A binder for this site on an SHSP domain-containing protein from Acidobacteriota faced a mixed chemical problem. The edge of a β-strand offered backbone hydrogen bonds, while the neighbouring strands and loops set hydrophobic and small polar side chains among charges of both signs.

Target sequence: MPVNRRLRPSQRLWCPAADVYRTNDGWIVKVDLAGVNAEDIEVSLSDRTLVISGVRRDASCGEGVTTYRLEITYSRFEKAIRFPCNIEDAHLARDYRDGLLILHLRRSNTEDCD

Starting minibinder, 86 residues: QNLGKFNALNFRLYARFTLDARDNGGEIDYLEVLQQVREDLQGQWTPEEQQQLEQYIQYAQEEPEEFQRFMQQLMQRTAPRVRRVR

Co-folded model of the target and the binder:
Amino acid sequence: MPVNRRLRPSQRLWCPAADVYRTNDGWIVKVDLAGVNAEDIEVSLSDRTLVISGVRRDASCGEGVTTYRLEITYSRFEKAIRFPCNIEDAHLARDYRDGLLILHLRRSNTEDCD
Amino acid sequence: QNLGKFNALNFRLYARFTLDARDNGGEIDYLEVLQQVREDLQGQWTPEEQQQLEQYIQYAQEEPEEFQRFMQQLMQRTAPRVRRVR
Repeated sequence: MPVNRRLRPSQRLWCPAADVYRTNDGWIVKVDLAGVNAEDIEVSLSDRTLVISGVRRDASCGEGVTTYRLEITYSRFEKAIRFPCNIEDAHLARDYRDGLLILHLRRSNTEDCD
Repeated sequence: QNLGKFNALNFRLYARFTLDARDNGGEIDYLEVLQQVREDLQGQWTPEEQQQLEQYIQYAQEEPEEFQRFMQQLMQRTAPRVRRVR
């Protein structure tokens, strides 16, 4: 690749890995966000779709180093999960620990899943 | 054809535009973001969503000022439908 000092305008969007569990009264979503600061995590939902988004900032190794191998994506991220039922009124609790985001979605008892 | 309706594509665009605006001091280049979304999320759209995304891009290229106002209005209509969790 040619050396282009201006062009890293769009960083590759990172799509975090996630597990989704169905519970008696809703859902649990676990998202691997290792290295993401809690303040940089946005959680939003509408209709049947939950979006986890934000940015993973590079915790710089400081000046005076040269790169040897870079494999970790430090960029904006987005994970979208579509549910078989409407979740916009679900009671949502979030917990973020050790780079793992855990969301509990509990339905309001008025909506059935497909 | 479904331009302006709320749907999953418009919600994901809303989320992406909001993130980009925060990083860019409130300014959004809608065409650039649409093109990035098309590239980044290739294969994640239904055929209908893919067609709608291509229609947005074409509209933005042909009528940039009108598209800017259209998209701003669409995002304003989408925002009340989005619940943010702190």

In the starting design, the binder's first helix lay across the target's strands, and a short C-terminal strand paired with target V43 and L45. All structures and outcomes here were computed, with each effect judged by comparing predicted interfaces rather than by measurement. Each variant was made from, and compared with, the best design so far, called the parent.

## Variant 1: R16F/L19D

For R16F/L19D, the model expected binding to fall sharply. In the parent's first helix, R16 sat near the like charge of target R76, and L19 rested against target G54 and R76. The variant could not be placed reliably, so its contacts were unknown. Replacing a packed leucine with a carboxylate may have been costly, but the two changes were not separated.

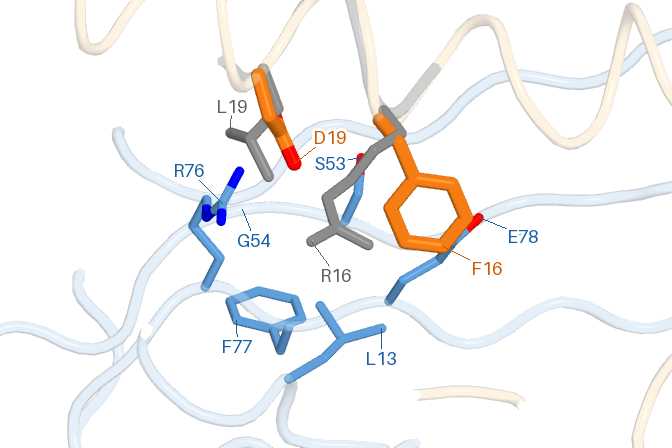
R16F/L19D laid onto the parent's pose, with old side chains gray, new ones orange and target residues, including G54, R76 and E78, blue. Here and below, any dashes link polar atoms that lie close in one sampled model; the text goes by what most predictions agree on, which may be fewer bonds.

## Variant 2: A8Q/F11S/V82R

The short version for A8Q/F11S/V82R was much worse predicted binding. Binder A8 and V82 had only grazed the target, whereas F11, on the first helix, covered target S44, L45, S46, T49 and V51. No dependable pose emerged. Loss of that broad aromatic contact was a plausible cause, though the other changes could have contributed.

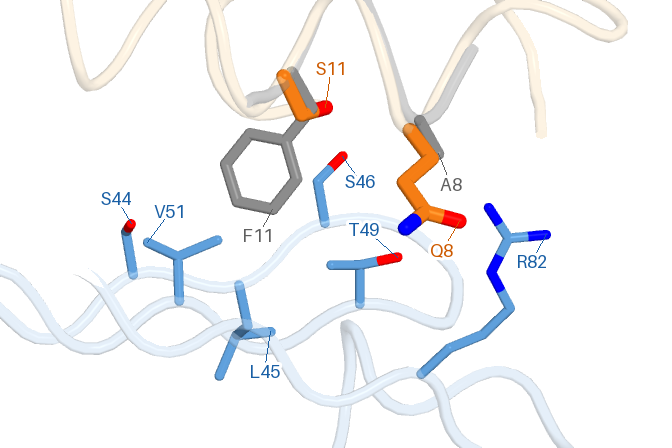
F11S and A8Q laid onto the parent's pose beside target S44, L45, S46, T49, V51 and R82.

## Variant 3: D23E

Next to the parent, the D23E variant was predicted to bind far better. On the binder's first helix, D23 had hardly reached target R76, while E23 formed a salt bridge with target R57. The extra methylene probably brought the same charge within reach of a partner. This variant became the parent.

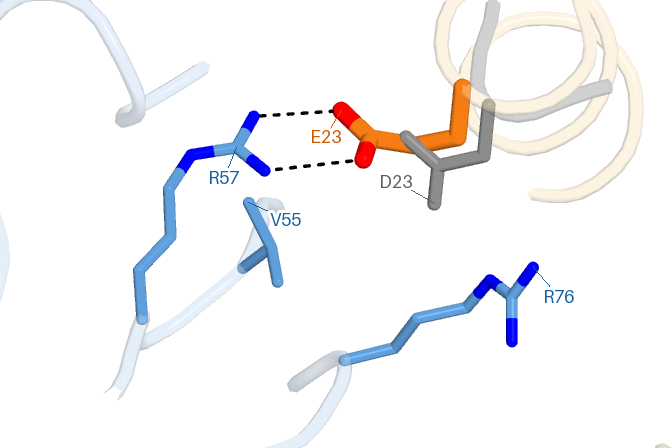
D23E with target V55, R57 and R76.

## Variant 4: L19Y/Y59L

With L19Y/Y59L, binding was expected to drop steeply. Binder Y19 kept the leucine's contact with target R76 but lost G54, and the salt bridges from binder D20 to target R76 and binder E23 to target R57 disappeared. Position 59, in the third helix, made no lasting contact with either side chain. The larger ring may have displaced its acidic neighbours, although an effect of Y59L on the fold could not be excluded.

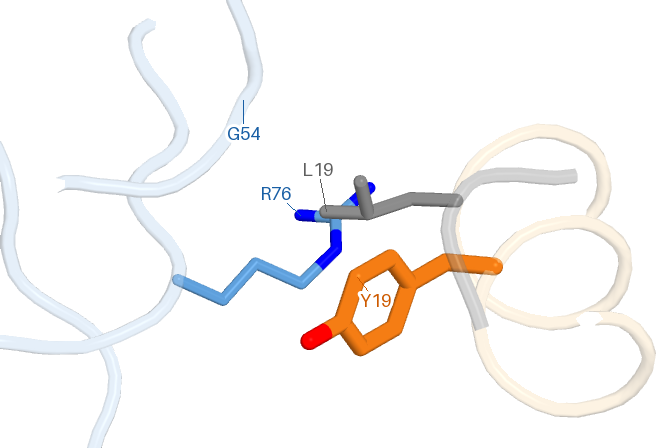
L19Y with target G54 and R76.

## Variant 5: E49K

The prediction for E49K was much weaker binding. Binder E49, in the third helix, had paired with target R82 in the starting design but had no persistent contact in the parent. The lysine variant gave no trustworthy pose. Reversing a charge near that arginine may have been unfavorable, but the parent's contacts did not explain so large a loss.

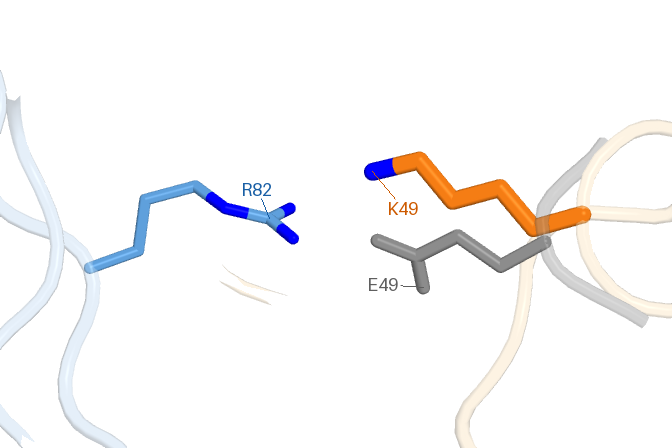
E49K laid onto the parent's pose, with target R82.

## Variant 6: R22H

Compared with the parent, R22H bound far worse in the model. Binder R22, on the first helix, had made a salt bridge with target E42, and histidine found no stable partner. Being shorter and mostly neutral, it probably lacked both the reach and the charge for that job.

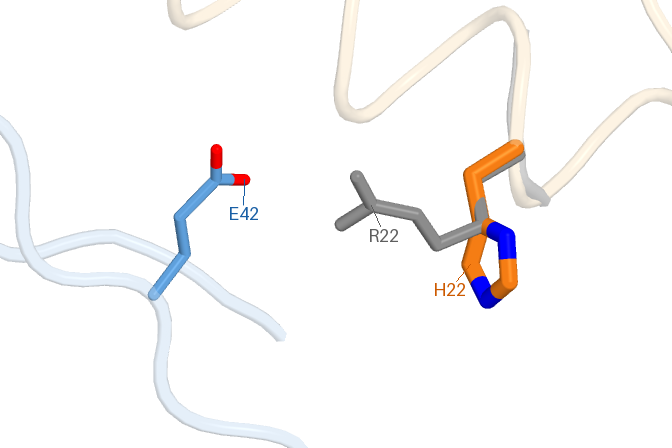
R22H with target E42.

## Variant 7: R22Y/Q36D

For R22Y/Q36D, the model expected a large fall in binding. Binder Y22 traded the salt bridge with target E42 for a hydrogen bond to target D40. Position 36, in the second helix, stayed marginal, brushing target R8 instead of R12. Binder R16 gained a salt bridge with target E78, but binder D20 and D40 lost some packing. As with histidine, the missing R22 charge pair was the likelier problem.

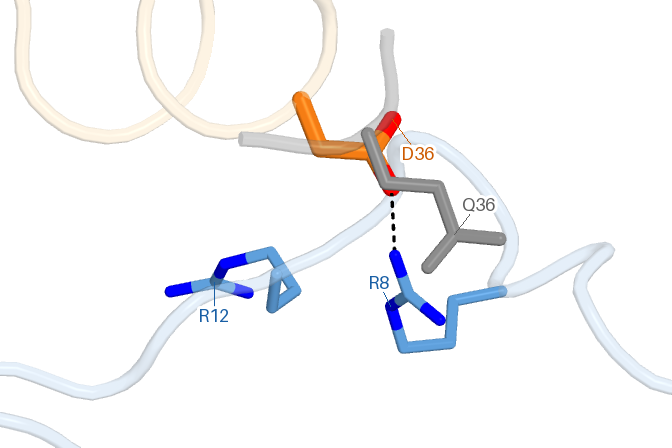
Q36D with target R8 and R12.

## Variant 8: D40Q/Q73E

In short, D40Q/Q73E gave better predicted binding. In a binder loop, Q40 stayed against target L13, gave up contact with target R12 and hydrogen-bonded to the backbone of target Q11. Binder Q44 gained a backbone hydrogen bond to target R82, although binder R12 also came near that like charge. Position 73, in the fourth helix, had no sustained contact. The loop seemed the likelier source of the gain, but neither change was isolated, and both were carried forward.

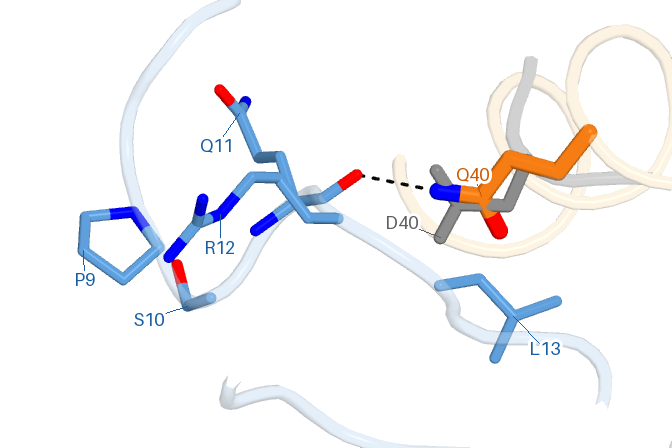
D40Q beside the target stretch from P9 to L13.

## Variant 9: R16L/Q40D/Q44E

Next to the parent, R16L/Q40D/Q44E was predicted to bind better. Where binder R16 had only skimmed target L13, leucine packed against L13 and E78. The restored D40 contacted target R12 and L13 and hydrogen-bonded to the L13 backbone. Binder E44, also in a loop, exchanged the bond to target R82 for contact with C15, and binder Q36 engaged target Q11 and L13.

Closer packing and less positive charge near the target's arginines may both have helped, with no single change proven responsible. This variant became the parent, keeping Q73E and undoing D40Q.

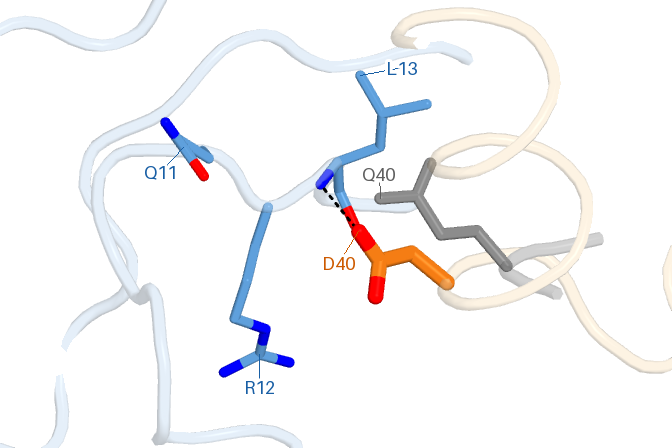
Q40D with target Q11, R12 and L13.

## Variant 10: L19Q

For L19Q, modelled binding fell heavily. Glutamine still touched target G54 and R76, but the pose shifted and binder V85 lost its packing against target V43. This lone change suggested that position 19 needed a nonpolar side chain of about leucine's shape to seat the binder, consistent with the earlier aspartate and tyrosine variants.

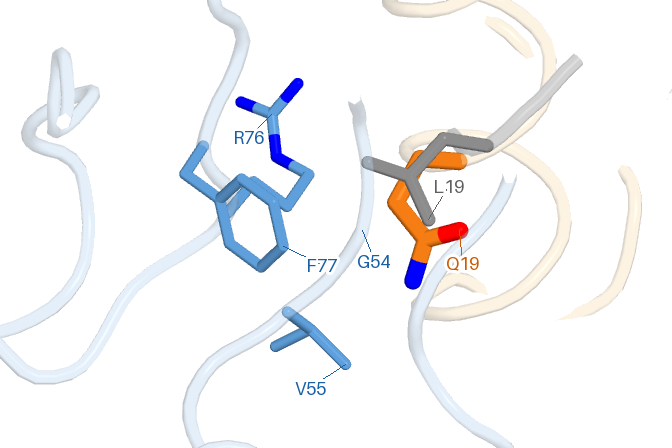
L19Q with target G54, V55, R76 and F77.

## Variant 11: D40F

The short version for D40F was no real change in predicted binding. The ring kept contact with target R12 and L13 and added L7, while the hydrogen bond to the L13 backbone was lost. Binder Q36 moved its hydrogen bond from the backbone of target Q11 to that of S10. New packing may have offset the lost polar contact, and the parent kept D40.

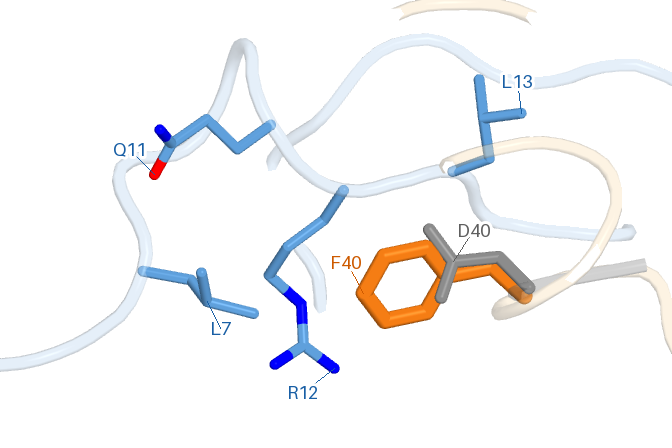
D40F with target L7, Q11, R12 and L13.

## Variant 12: L19Y/Q36E/D40N

Against the parent, L19Y/Q36E/D40N was computed to bind far worse. Binder Y19 lay on target V55 and R76, leaving G54. Binder E36 formed a salt bridge with target R76 but lost the Q11 backbone bond and L13 contact, and binder N40 kept its packing without the L13 backbone bond. Any of these could have mattered, though the result fitted the other replacements of L19.

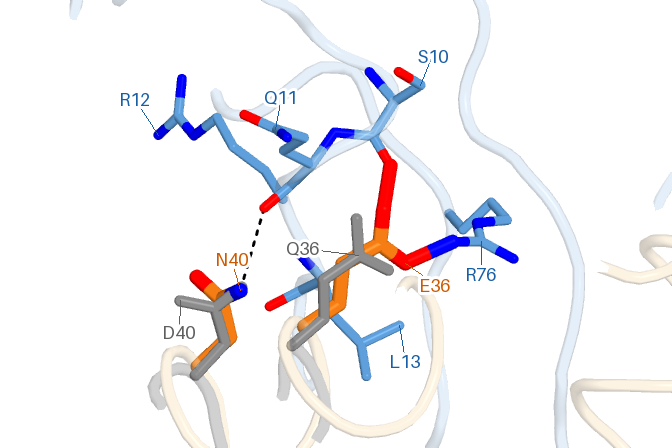
Q36E and D40N with target S10, Q11, R12, L13 and R76.

## Variant 13: F11N/V82Y

For F11N/V82Y, the model expected binding to weaken greatly. Binder N11 hydrogen-bonded to target S46 but left the rest of the phenylalanine's patch uncovered. In the loop before the binder's strand, Y82 added packing and hydrogen bonds with target E42 and S44, while binder V85 lost its backbone bond to target R94. The new polar contacts apparently could not replace the F11 ring, although F11 was never changed alone.

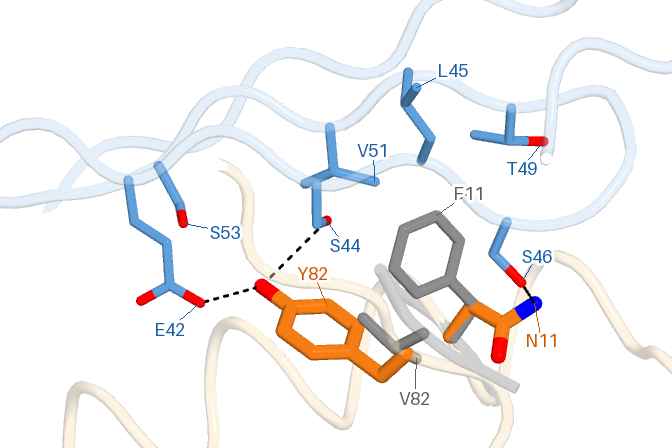
F11N/V82Y with target residues including E42, S44, S46 and V51.

## Variant 14: R84N/V85Y

The prediction for R84N/V85Y was essentially unchanged binding. In the binder's strand, N84 lost the salt bridge with target E42. Binder Y85 preserved backbone pairing with target V43 and packing on V43 and L92, added L45 and lost the bond to R94. Either the effects cancelled or the paired strand tolerated different side chains. Neither change was kept.

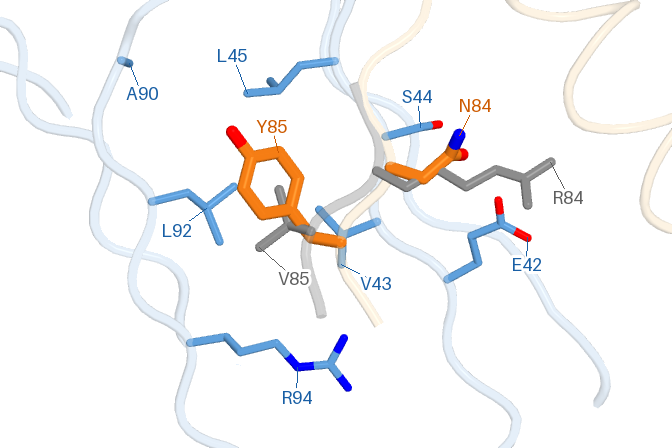
R84N/V85Y with target residues including E42, V43, L45, L92 and R94.

## Variant 15: D20E

Next to the parent, the D20E variant bound about equally well in the model. Either acid at this first-helix position formed a salt bridge with target R76. Unlike at position 23, aspartate already reached a partner, so extra length presumably added little. D20 stayed.

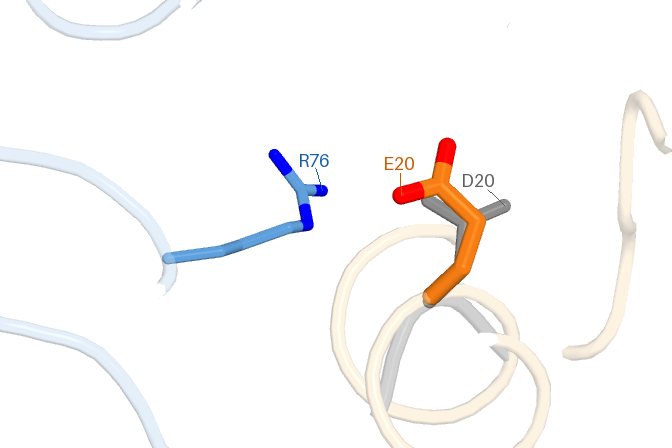
D20E with target R76.

## Variant 16: Q36D

For Q36D, the model expected binding to rise. Binder Q36 had touched target L13 and hydrogen-bonded to target R76 and the Q11 backbone, whereas aspartate only grazed Q11 and L13. Binder D20 and E23 gained packing against target R76, while binder R12, D40 and E44 each lost some contact.

A shorter, acidic side chain may have let R76 settle against the first helix, but the contacts did not clearly explain the gain. The result also pointed to R22Y as the liability in variant 7, albeit on a different parent. Q36D was carried forward.

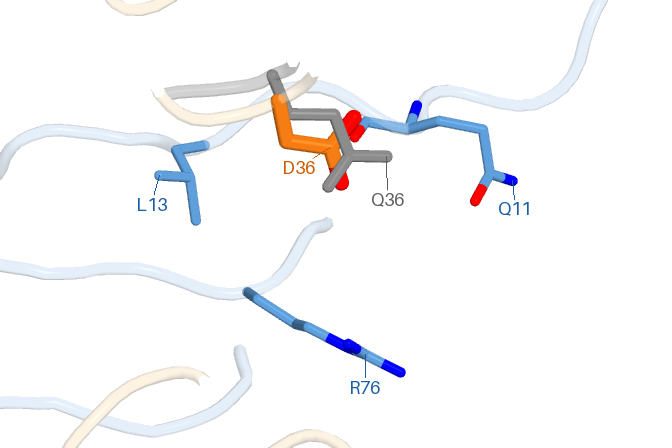
Q36D with target Q11, L13 and R76.

## Variant 17: R12W/E23F/R84Y

In brief, R12W/E23F/R84Y gave far worse predicted binding. The replaced binder residues had formed salt bridges with target E78, R57 and E42, respectively. Each ring found contacts: W12 with target V51, E78 and A80, F23 with target V55, and Y84 with target E42 and S44. Even with a new salt bridge from binder D36 to target R76, aromatic packing seemed a poor substitute for those charge pairs taken together.

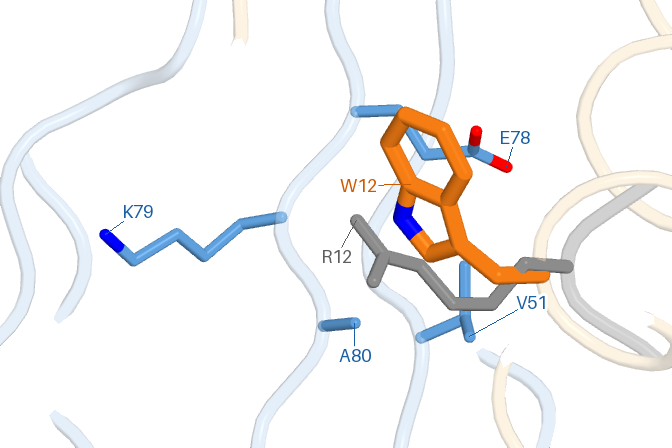
R12W with target V51, E78, K79 and A80.

## Variant 18: Q42I

Compared with the parent, Q42I was predicted to bind about as well. Isoleucine lost this loop position's contact with target C15, but neighbouring binder L41 picked up target W14 and C15. Binder D40 regained its bond to the target L13 backbone as binder L16 and D20 lost some packing. The loop appeared to rearrange without net benefit, and Q42 stayed.

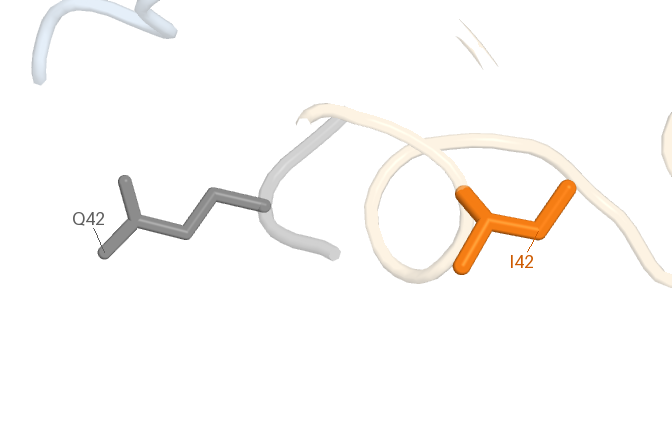
Q42I with the parent laid onto the variant's pose and no target residue near enough to draw.

## The resulting design

The best design overall was variant 16, which carried R16L/D23E/Q36D/Q44E/Q73E. It was predicted to bind far better than the start, with a confidently modelled interface.

Final sequence: QNLGKFNALNFRLYALFTLDARENGGEIDYLEVLQDVREDLQGEWTPEEQQQLEQYIQYAQEEPEEFQRFMQELMQRTAPRVRRVR

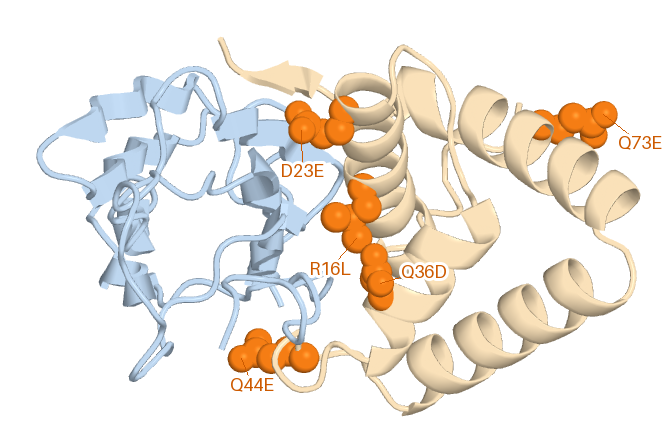
The final complex, with the target pale blue, the binder pale orange and side chains that differ from the start as orange spheres.

The predictions favored a first helix that combined nonpolar packing with matched charges. Its nonpolar contacts were an aromatic F11 over the target patch around L45 and V51, a leucine at 19 against target G54 and R76, and, on less direct evidence, L16 against target L13 and E78. Around these, binder R12 and R22 met target E78 and E42, either acid at 20 met target R76, and the longer glutamate at 23 reached target R57.

At the strand edge, the favored designs paired the backbones of binder R83 and V85 with target L45 and V43, and binder positions 84 and 85 accepted a joint substitution. The binder loop at 40 and 42 was also permissive, and aspartate was preferred to glutamine at 36. The predictions argued against polar or bulky replacements for L19, small polar residues at 11, loss of the arginine at 22, lysine at 49, and trading several salt bridges for aromatic contacts.